# Mutational analysis of a nanobody against an XRE family regulator

The target was an XRE family transcriptional regulator from Empedobacter, or possibly one domain of it: MKYEKITNKEEATQAVLQIRQDINNYTNDTELAKDLKMAKLTLYKRLAFSDWKAHEINTLNELLNSFNEKV

The starting binder was a nanobody (VHH): DVQLVESGGGLVQAGGSLRVSCAASGRTKYIATMGWFRQAPGKEREFVAAIRWGDGNTYYADSVKGRFTISRDSAKNTVYLQMNSLKPEDTAVYYCAAGFPRYRSSGTSEDDYDYWGQGTQVTVSS

Folding the sequences together gives this model.
């Protein structure tokens, strides 16, 4: 089931945890953080505390939408 | 933006073995699942095997369990299907598929996949 638009902080955490698990465990965290436009340490803090900022949720939604787009 | 190229299909006698391969290229960073489906003449395309990229867990159709093995080389973005103890009923075009991350996906449905290869013919003679 494809991801729908993320509308809250808890959804953001679950989506990113699922993506991390699905593509690899830990070895792509640097690339994922880069795609989310944040430092890796910031990514880990967001995953631990679900304290996503609005623009970070917007960036996550851009990434999820790219999974639906064929280029 | 993901290209899938199958290879290794051919003609083999019943009881024999064959290994097919599928290489992914392009936007492969977010591939979450790769799998194999097959379609025999006059039949619907059916699930054969899948492997989840993150944890390596594998899934098989009942009709191939114990005879087929899916494996991966993640450094090459390539999956393999080792087919042993082949039967005439295994004759089909075998399609490779790849999918991006999804909620609640085991990889056993066509809807779990975003990209498809052109297929490779496997023919098992008696």
């Amino acid at each position: 089931m494809k991801y729908e638009k993320i509308t809250n902080k808890e959804e953001a955490t679950q989506a990113v945890l699922q993506i991390r698990q699905d593509i690899n465990n830990y070895t792509n965290d640097t690339e994922l953080a880069k795609d989310l436009k944040m430092a890796k340490l910031t990514l880990y803090k967001r995953l631990a505390f679900s304290d996503w900022k609005a623009h970070e949720i917007n960036t996550l939604n851009e990434l999820l939408n790219s999974f639906n787009e064929k280029v | 933006d993901v290209q899938l190229v199958e290879s290794g299909g051919g003609l083999v006698q019943a009881g024999g073995s064959l290994r097919v391969s599928c290489a992914a290229s392009g936007r492969t960073k977010y591939i979450a699942t790769m799998g194999w489906f097959r379609q025999a003449p006059g039949k619907e395309r059916e699930f054969v095997a899948a492997i989840r990229w993150g944890d390596g867990n594998t899934y098989y159709a009942d009709s191939v369990k114990g005879r087929f093995t899916i494996s991966r080389d993640s450094a090459k973005n390539t999956v393999y299907l080792q087919m042993n103890s082949l039967k005439p009923e295994d004759t089909a075009v075998y399609y490779c598929a790849a999918g991006f991350p999804r909620y609640r996906s085991s990889g056993t449905s066509e809807d779990d996949y975003d990209y498809w290869g052109q297929g490779t013919q496997v023919t098992v003679s008696s």

Residues were numbered sequentially along each chain, not by an antibody scheme. Every structure and binding outcome was computed, and none was measured.

The site comprised the target's helical residues Q18, I19, Q21, D22, I23, E31, L32, D35, L63, F67 and N68, with loop residues M1 to Y3, N24, N28 and E69 to V71. The nanobody's CDR1 lay against the helices, CDR2 met target D22, and CDR3 reached from the helices to both ends of the target chain. The starting design served as the first lead.

## K29N

Binder K29, in CDR1, formed a salt bridge with target D35. The sequence containing K29N was predicted to bind far more loosely, and the starting design remained the current lead. No reliable pose emerged, but a short, neutral asparagine probably suited the acidic patch at target E31 and D35 less well than lysine.

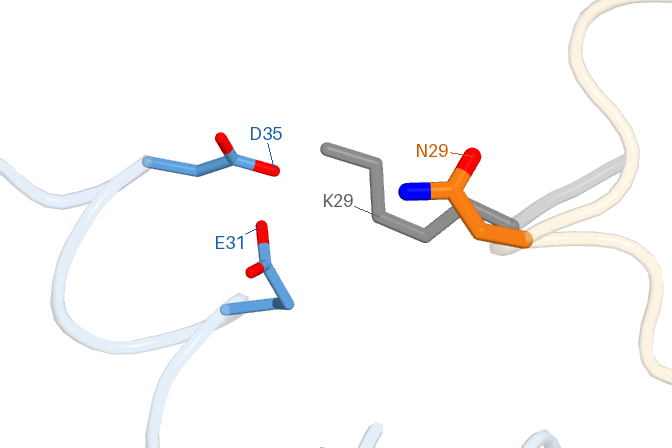
K29N overlaid on the earlier pose, with the old side chain gray, the new one orange, and target E31 and D35 blue. Each close-up shows one of several predicted models, with close polar atoms joined by dashes; the text counts only contacts that most of the models share.

## Y30G and G54F

Binder Y30 lay against target I19, I23, L32, D35, L63 and F67 and hydrogen-bonded to D35, while G54 in CDR2 shared a backbone hydrogen bond with target D22. Compared with the current lead, the binder carrying Y30G and G54F showed a large loss of predicted affinity and was discarded. It could not be placed with confidence. Glycine may have left the hydrophobic surface uncovered, or phenylalanine may have crowded target D22; the effects were not separable.

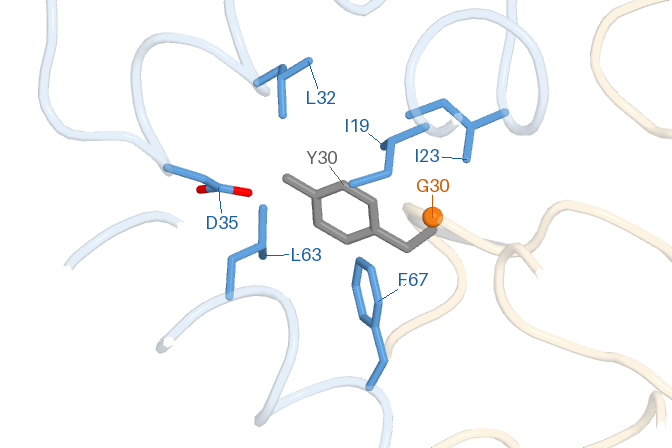
Y30G overlaid on the earlier pose, with target I19, I23, L32, D35, L63 and F67.

## K29R, R102M and Y103H

Binder K29 paired with target D35. In CDR3, R102 touched target M1 and the like-charged K2, while Y103 touched target M1 and Y3 and bonded to M1 through the backbone. Introducing K29R, R102M and Y103H left predicted binding about the same, so the current lead stood.

R29 kept the salt bridge, touched target E31 and made a backbone hydrogen bond to target N28. M102 retained contact with target K2, but H103 had no stable partner. Gains in CDR1 may have offset losses in CDR3.

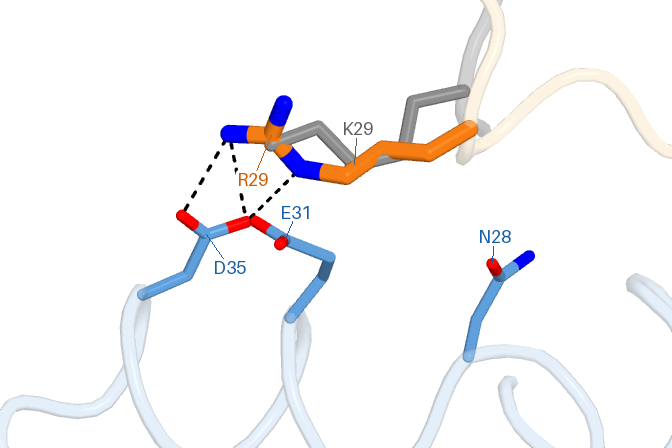
K29R with target N28, E31 and D35.

## D114Q

Binder D114, in CDR3, formed a salt bridge with target K2. The sequence containing D114Q was predicted to bind more tightly and became the current lead.

Q114 only grazed target F67, E69, K70 and V71, and binder Y30 lost its contact with target I19. These contacts did not explain the gain, although removing a negative charge near target E69 may have helped.

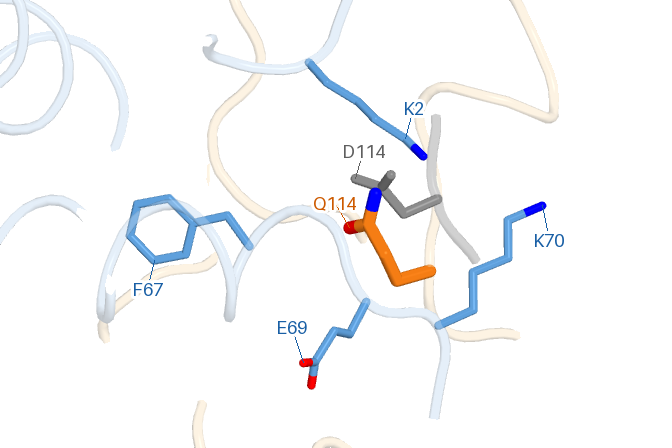
D114Q with target K2, F67, E69 and K70.

## P101T

Binder P101, in CDR3, rested on target I19, I23 and F67. Relative to the current lead, the P101T candidate showed a large loss of computed affinity and was dropped. No dependable pose was obtained. The proline ring probably both fitted this nonpolar patch and restrained the loop, a combination that threonine could not supply.

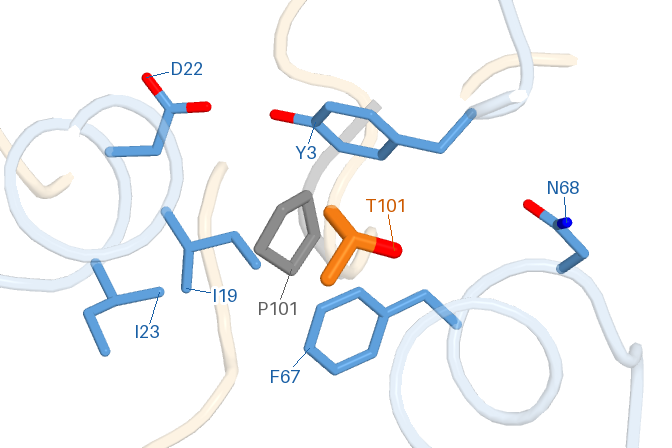
P101T overlaid on the earlier pose, with target residues including I19, I23 and F67.

## I31F, F100V and P101L

Binder I31 lightly brushed target D22 and I23, F100 lay against target F67, and P101 met target I19, I23 and F67. Introducing I31F, F100V and P101L sharply lowered predicted binding, and the current lead was kept. The complex could not be modelled reliably. Since all the replacements were hydrophobic, shape appeared to matter, although no single mutation could be blamed.

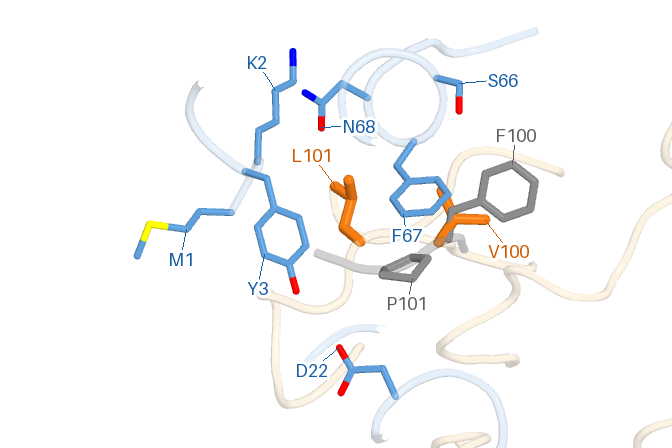
P101L and F100V overlaid on the earlier pose, with target residues including Y3, D22 and F67.

## K29N in the D114Q background

In the current lead, binder K29 touched target E31 as well as pairing with D35. The sequence containing K29N was predicted to bind far more loosely and was rejected. It again lacked a reliable pose, supporting the inference that this acidic patch preferred a long, positively charged side chain.

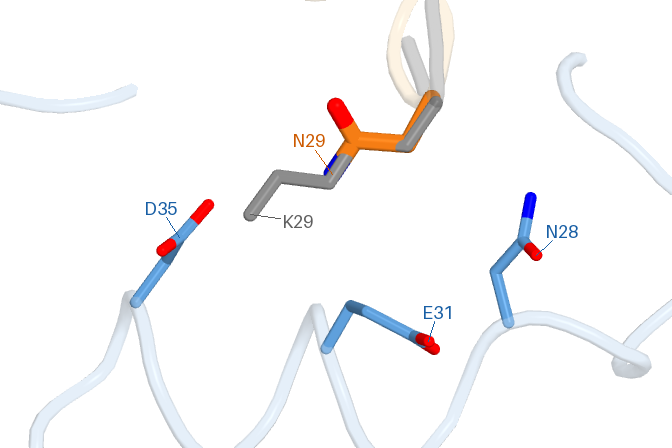
K29N overlaid on the earlier pose, with target N28, E31 and D35.

## D55G, Y103K and Y115R

Binder D55, in CDR2, had no persistent target contact. In CDR3, Y103 engaged target M1 and Y3, and Y115 touched target V71. Compared with the current lead, the binder carrying D55G, Y103K and Y115R gained predicted affinity, and all three mutations were carried forward.

G55 remained unengaged, and K103 kept the backbone bond to target M1 and the contact with Y3. R115 still touched target V71 and added a hydrogen bond to the E69 backbone. Elsewhere, binder Y30 regained target I19, binder R104 formed a backbone bond with target M1, and binder D111 formed a salt bridge with target K70. A better-seated CDR3 plausibly contributed, as might a more positive binder facing acidic residues, but no mutation was tested alone.

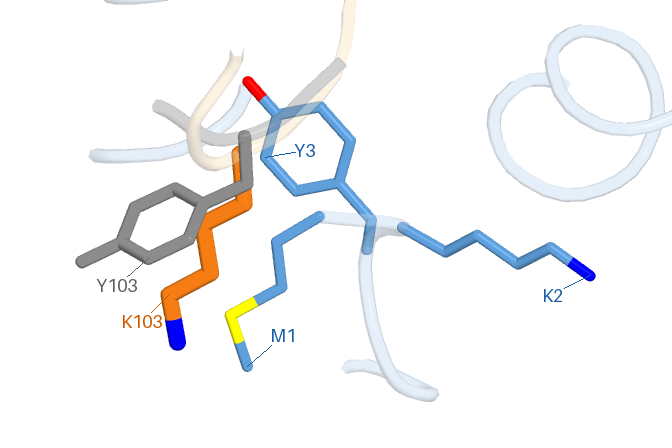
Y103K with target M1, K2 and Y3.

## G55A

Binder G55 made no lasting contact with the target. Introducing G55A left predicted binding essentially intact, and the current lead kept its glycine. A55 only skimmed target Q21, while binder P101 lost a contact with target D22. Position 55 seemed peripheral enough to accept a methyl group without benefiting from it.

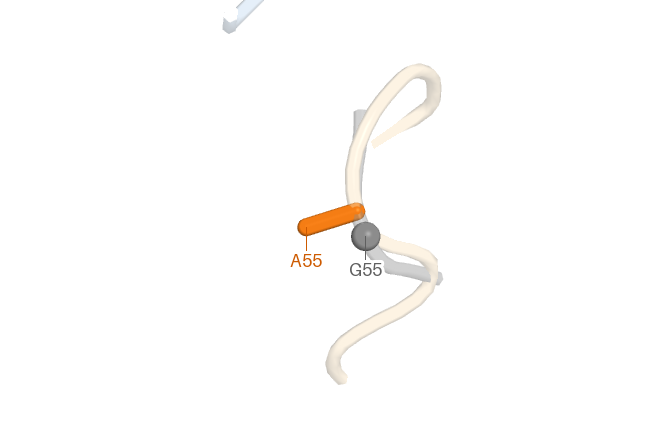
G55A, with no target residue near enough to be drawn.

## K29R and R104V

Binder K29 now formed salt bridges with target E31 and D35, while R104 in CDR3 lay against target M1 and shared a backbone bond with it. The sequence containing K29R and R104V was predicted to bind more tightly and became the current lead.

R29 rested against target E31 without either salt bridge, and V104 preserved the M1 interactions. Binder R102 and K103 gained backbone hydrogen bonds to target Q18, and binder Q114 reached target N68, although binder P101 lost target D22. Valine, which favors an extended backbone, may have helped align CDR3, but its share of the gain was not isolated.

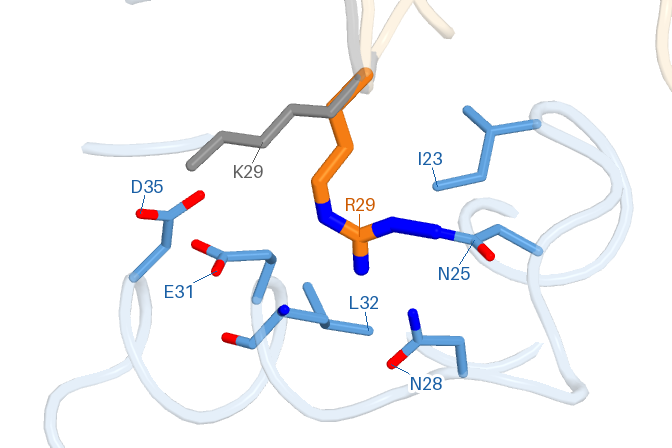
K29R with target residues including N28, E31 and D35.

## G54R and R102I

Binder G54 shared a backbone bond with target D22, and R102 touched target M1 and K2 while its backbone bonded to target Q18. Against the current lead, the candidate carrying G54R and R102I showed a large loss of predicted affinity and was set aside.

R54 touched target Q21 and bonded to its backbone, while I102 moved onto target Y3 and A15. Binder R27 gained a hydrogen bond to target S66, as did the F100 and P101 backbones to target Y3, but binder K103 lost its bonds to target M1 and Q18 and its packing on Y3. The new contacts apparently did not compensate for the lost backbone pairing.

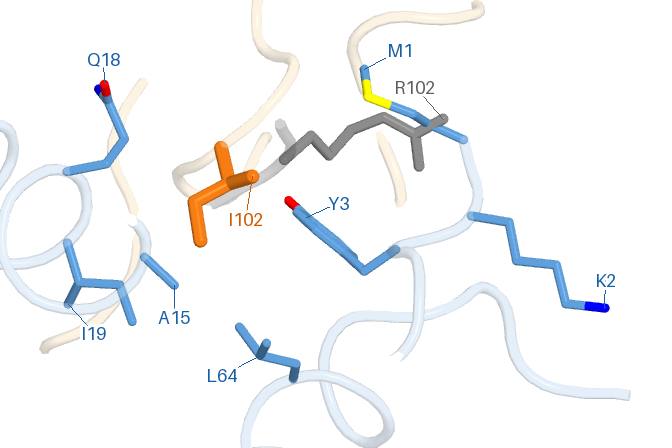
R102I with target residues including M1, K2, Y3, A15 and Q18.

## V104E

Binder V104 touched target M1 and paired with its backbone. Introducing V104E made little difference to computed binding, so valine was retained. E104 kept these interactions, and binder R52 gained a salt bridge with target D22, while binder R102 and K103 lost their bonds to target Q18. These changes may have balanced. The M1 bond had now persisted with arginine, valine and glutamate, suggesting little dependence on side-chain charge.

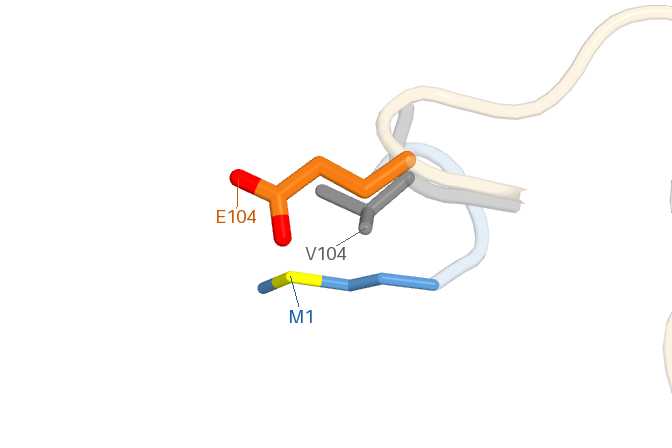
V104E with target M1.

## R27K, Y30I and G54R

Binder R27, in CDR1, now formed a salt bridge with target D35. Y30 covered the hydrophobic helical surface and also bonded to D35, and G54 paired with target D22. The sequence containing R27K, Y30I and G54R was predicted to bind far more loosely and was not kept. No trustworthy pose resulted. Losing the tyrosine ring and hydroxyl was a plausible cause, but G54R had also appeared in another poorly performing candidate.

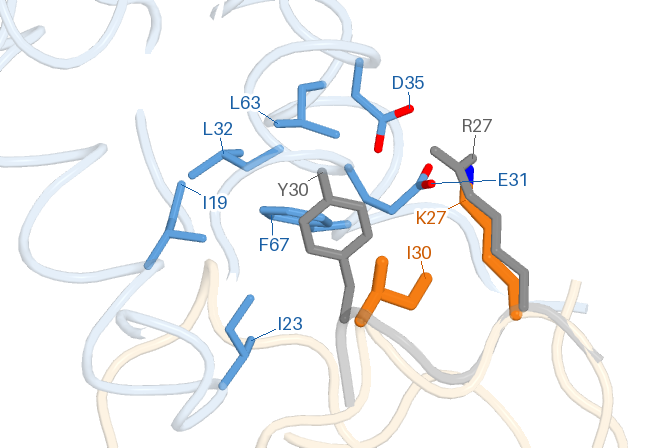
Y30I and R27K overlaid on the earlier pose, with target residues including I23, L32, D35 and F67.

## K103Y and V104Y

Binder K103 and V104 both touched target M1 and bonded to its backbone, and K103 also engaged target Y3 and Q18. Compared with the current lead, the binder carrying K103Y and V104Y showed a steep fall in predicted affinity and was discarded. Its placement was uncertain. Because earlier leads had accommodated Y103, the likelier difficulty was a bulky ring at 104 or the adjacent tyrosines together.

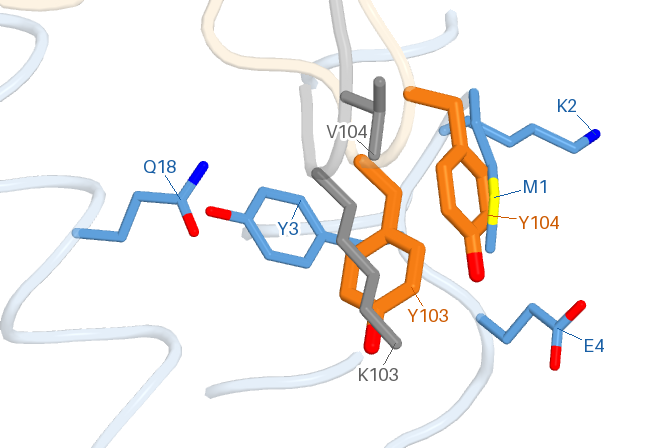
K103Y and V104Y overlaid on the earlier pose, with target M1, K2, Y3, E4 and Q18.

## R27H, P101V and Q114S

Binder R27 paired with target D35, P101 rested on target I19, I23 and F67, and Q114 touched target N68, E69 and K70. Introducing R27H, P101V and Q114S greatly lowered predicted binding, leaving the current lead in place.

H27 had no stable contact. V101 touched target I19, D22 and F67, with a backbone bond to N68, while S114 bonded to the target F67 backbone and touched N68 and K70. Binder R29 gained a salt bridge with target E31, and binder R102 left target M1, K2 and Q18 for A15 and L64. The lost D35 salt bridge and the rearranged CDR3 were both possible causes.

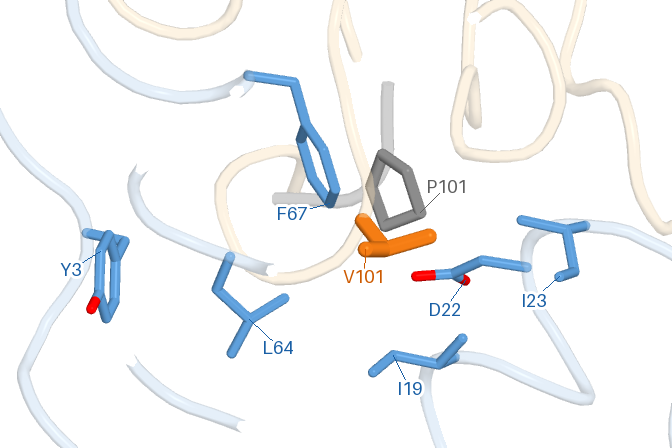
P101V with target residues including I19, D22, I23 and F67.

## I31L

Binder I31, in CDR1, made only marginal contact with target D22 and I23. The sequence containing I31L was predicted to bind far more loosely and was rejected. It gave no reliable pose, and the slight original contacts did not explain the loss. The β-branched isoleucine may have supported the loop around binder Y30.

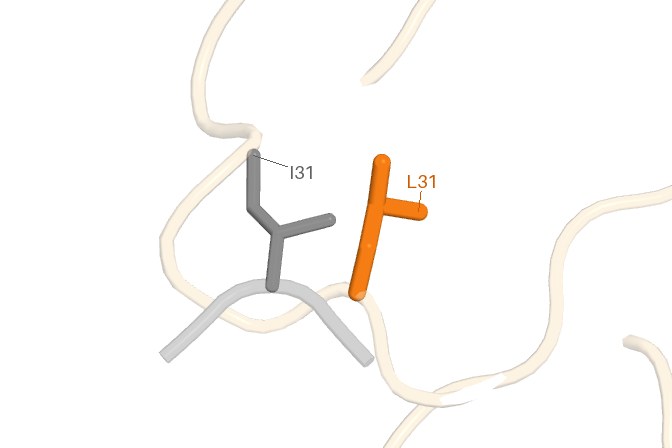
I31L overlaid on the earlier pose, with no target residue near enough to be drawn.

## The final design and the preferences of the target

The best design combined K29R, D55G, Y103K, R104V, D114Q and Y115R. It had a confidently modelled interface and was predicted to bind far better than the starting nanobody.

Its sequence was: DVQLVESGGGLVQAGGSLRVSCAASGRTRYIATMGWFRQAPGKEREFVAAIRWGGGNTYYADSVKGRFTISRDSAKNTVYLQMNSLKPEDTAVYYCAAGFPRKVSSGTSEDDYQRWGQGTQVTVSS

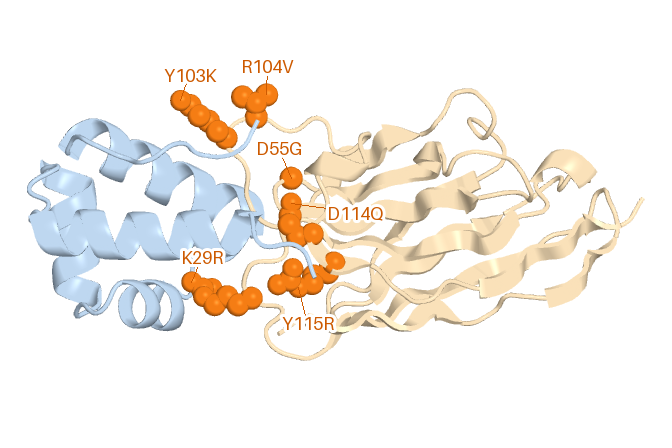
The final complex, with the target pale blue, the binder pale orange, and side chains that differ from the start as orange spheres.

The predictions favored a hydrophobic core in which binder Y30, F100 and P101 covered the surface around target I19, I23 and F67, with isoleucine retained at binder position 31. Beside it, they favored long, basic side chains at binder positions 27 and 29, facing target D35 and E31. Backbone bonds held the edges, joining binder G54 to target D22 and binder R102, K103 and V104 to target M1 or Q18. Near the target's C-terminal residues, the preferred binder offered neutral Q114, basic R115 and acidic D111, the last paired with target K70.

Single mutations argued against asparagine at binder position 29, leucine at 31 and threonine at 101. Less directly, combined mutations argued against removing the aromatic rings at 30 and 100, replacing R27, or adding bulk at 54 or an aromatic ring at 104.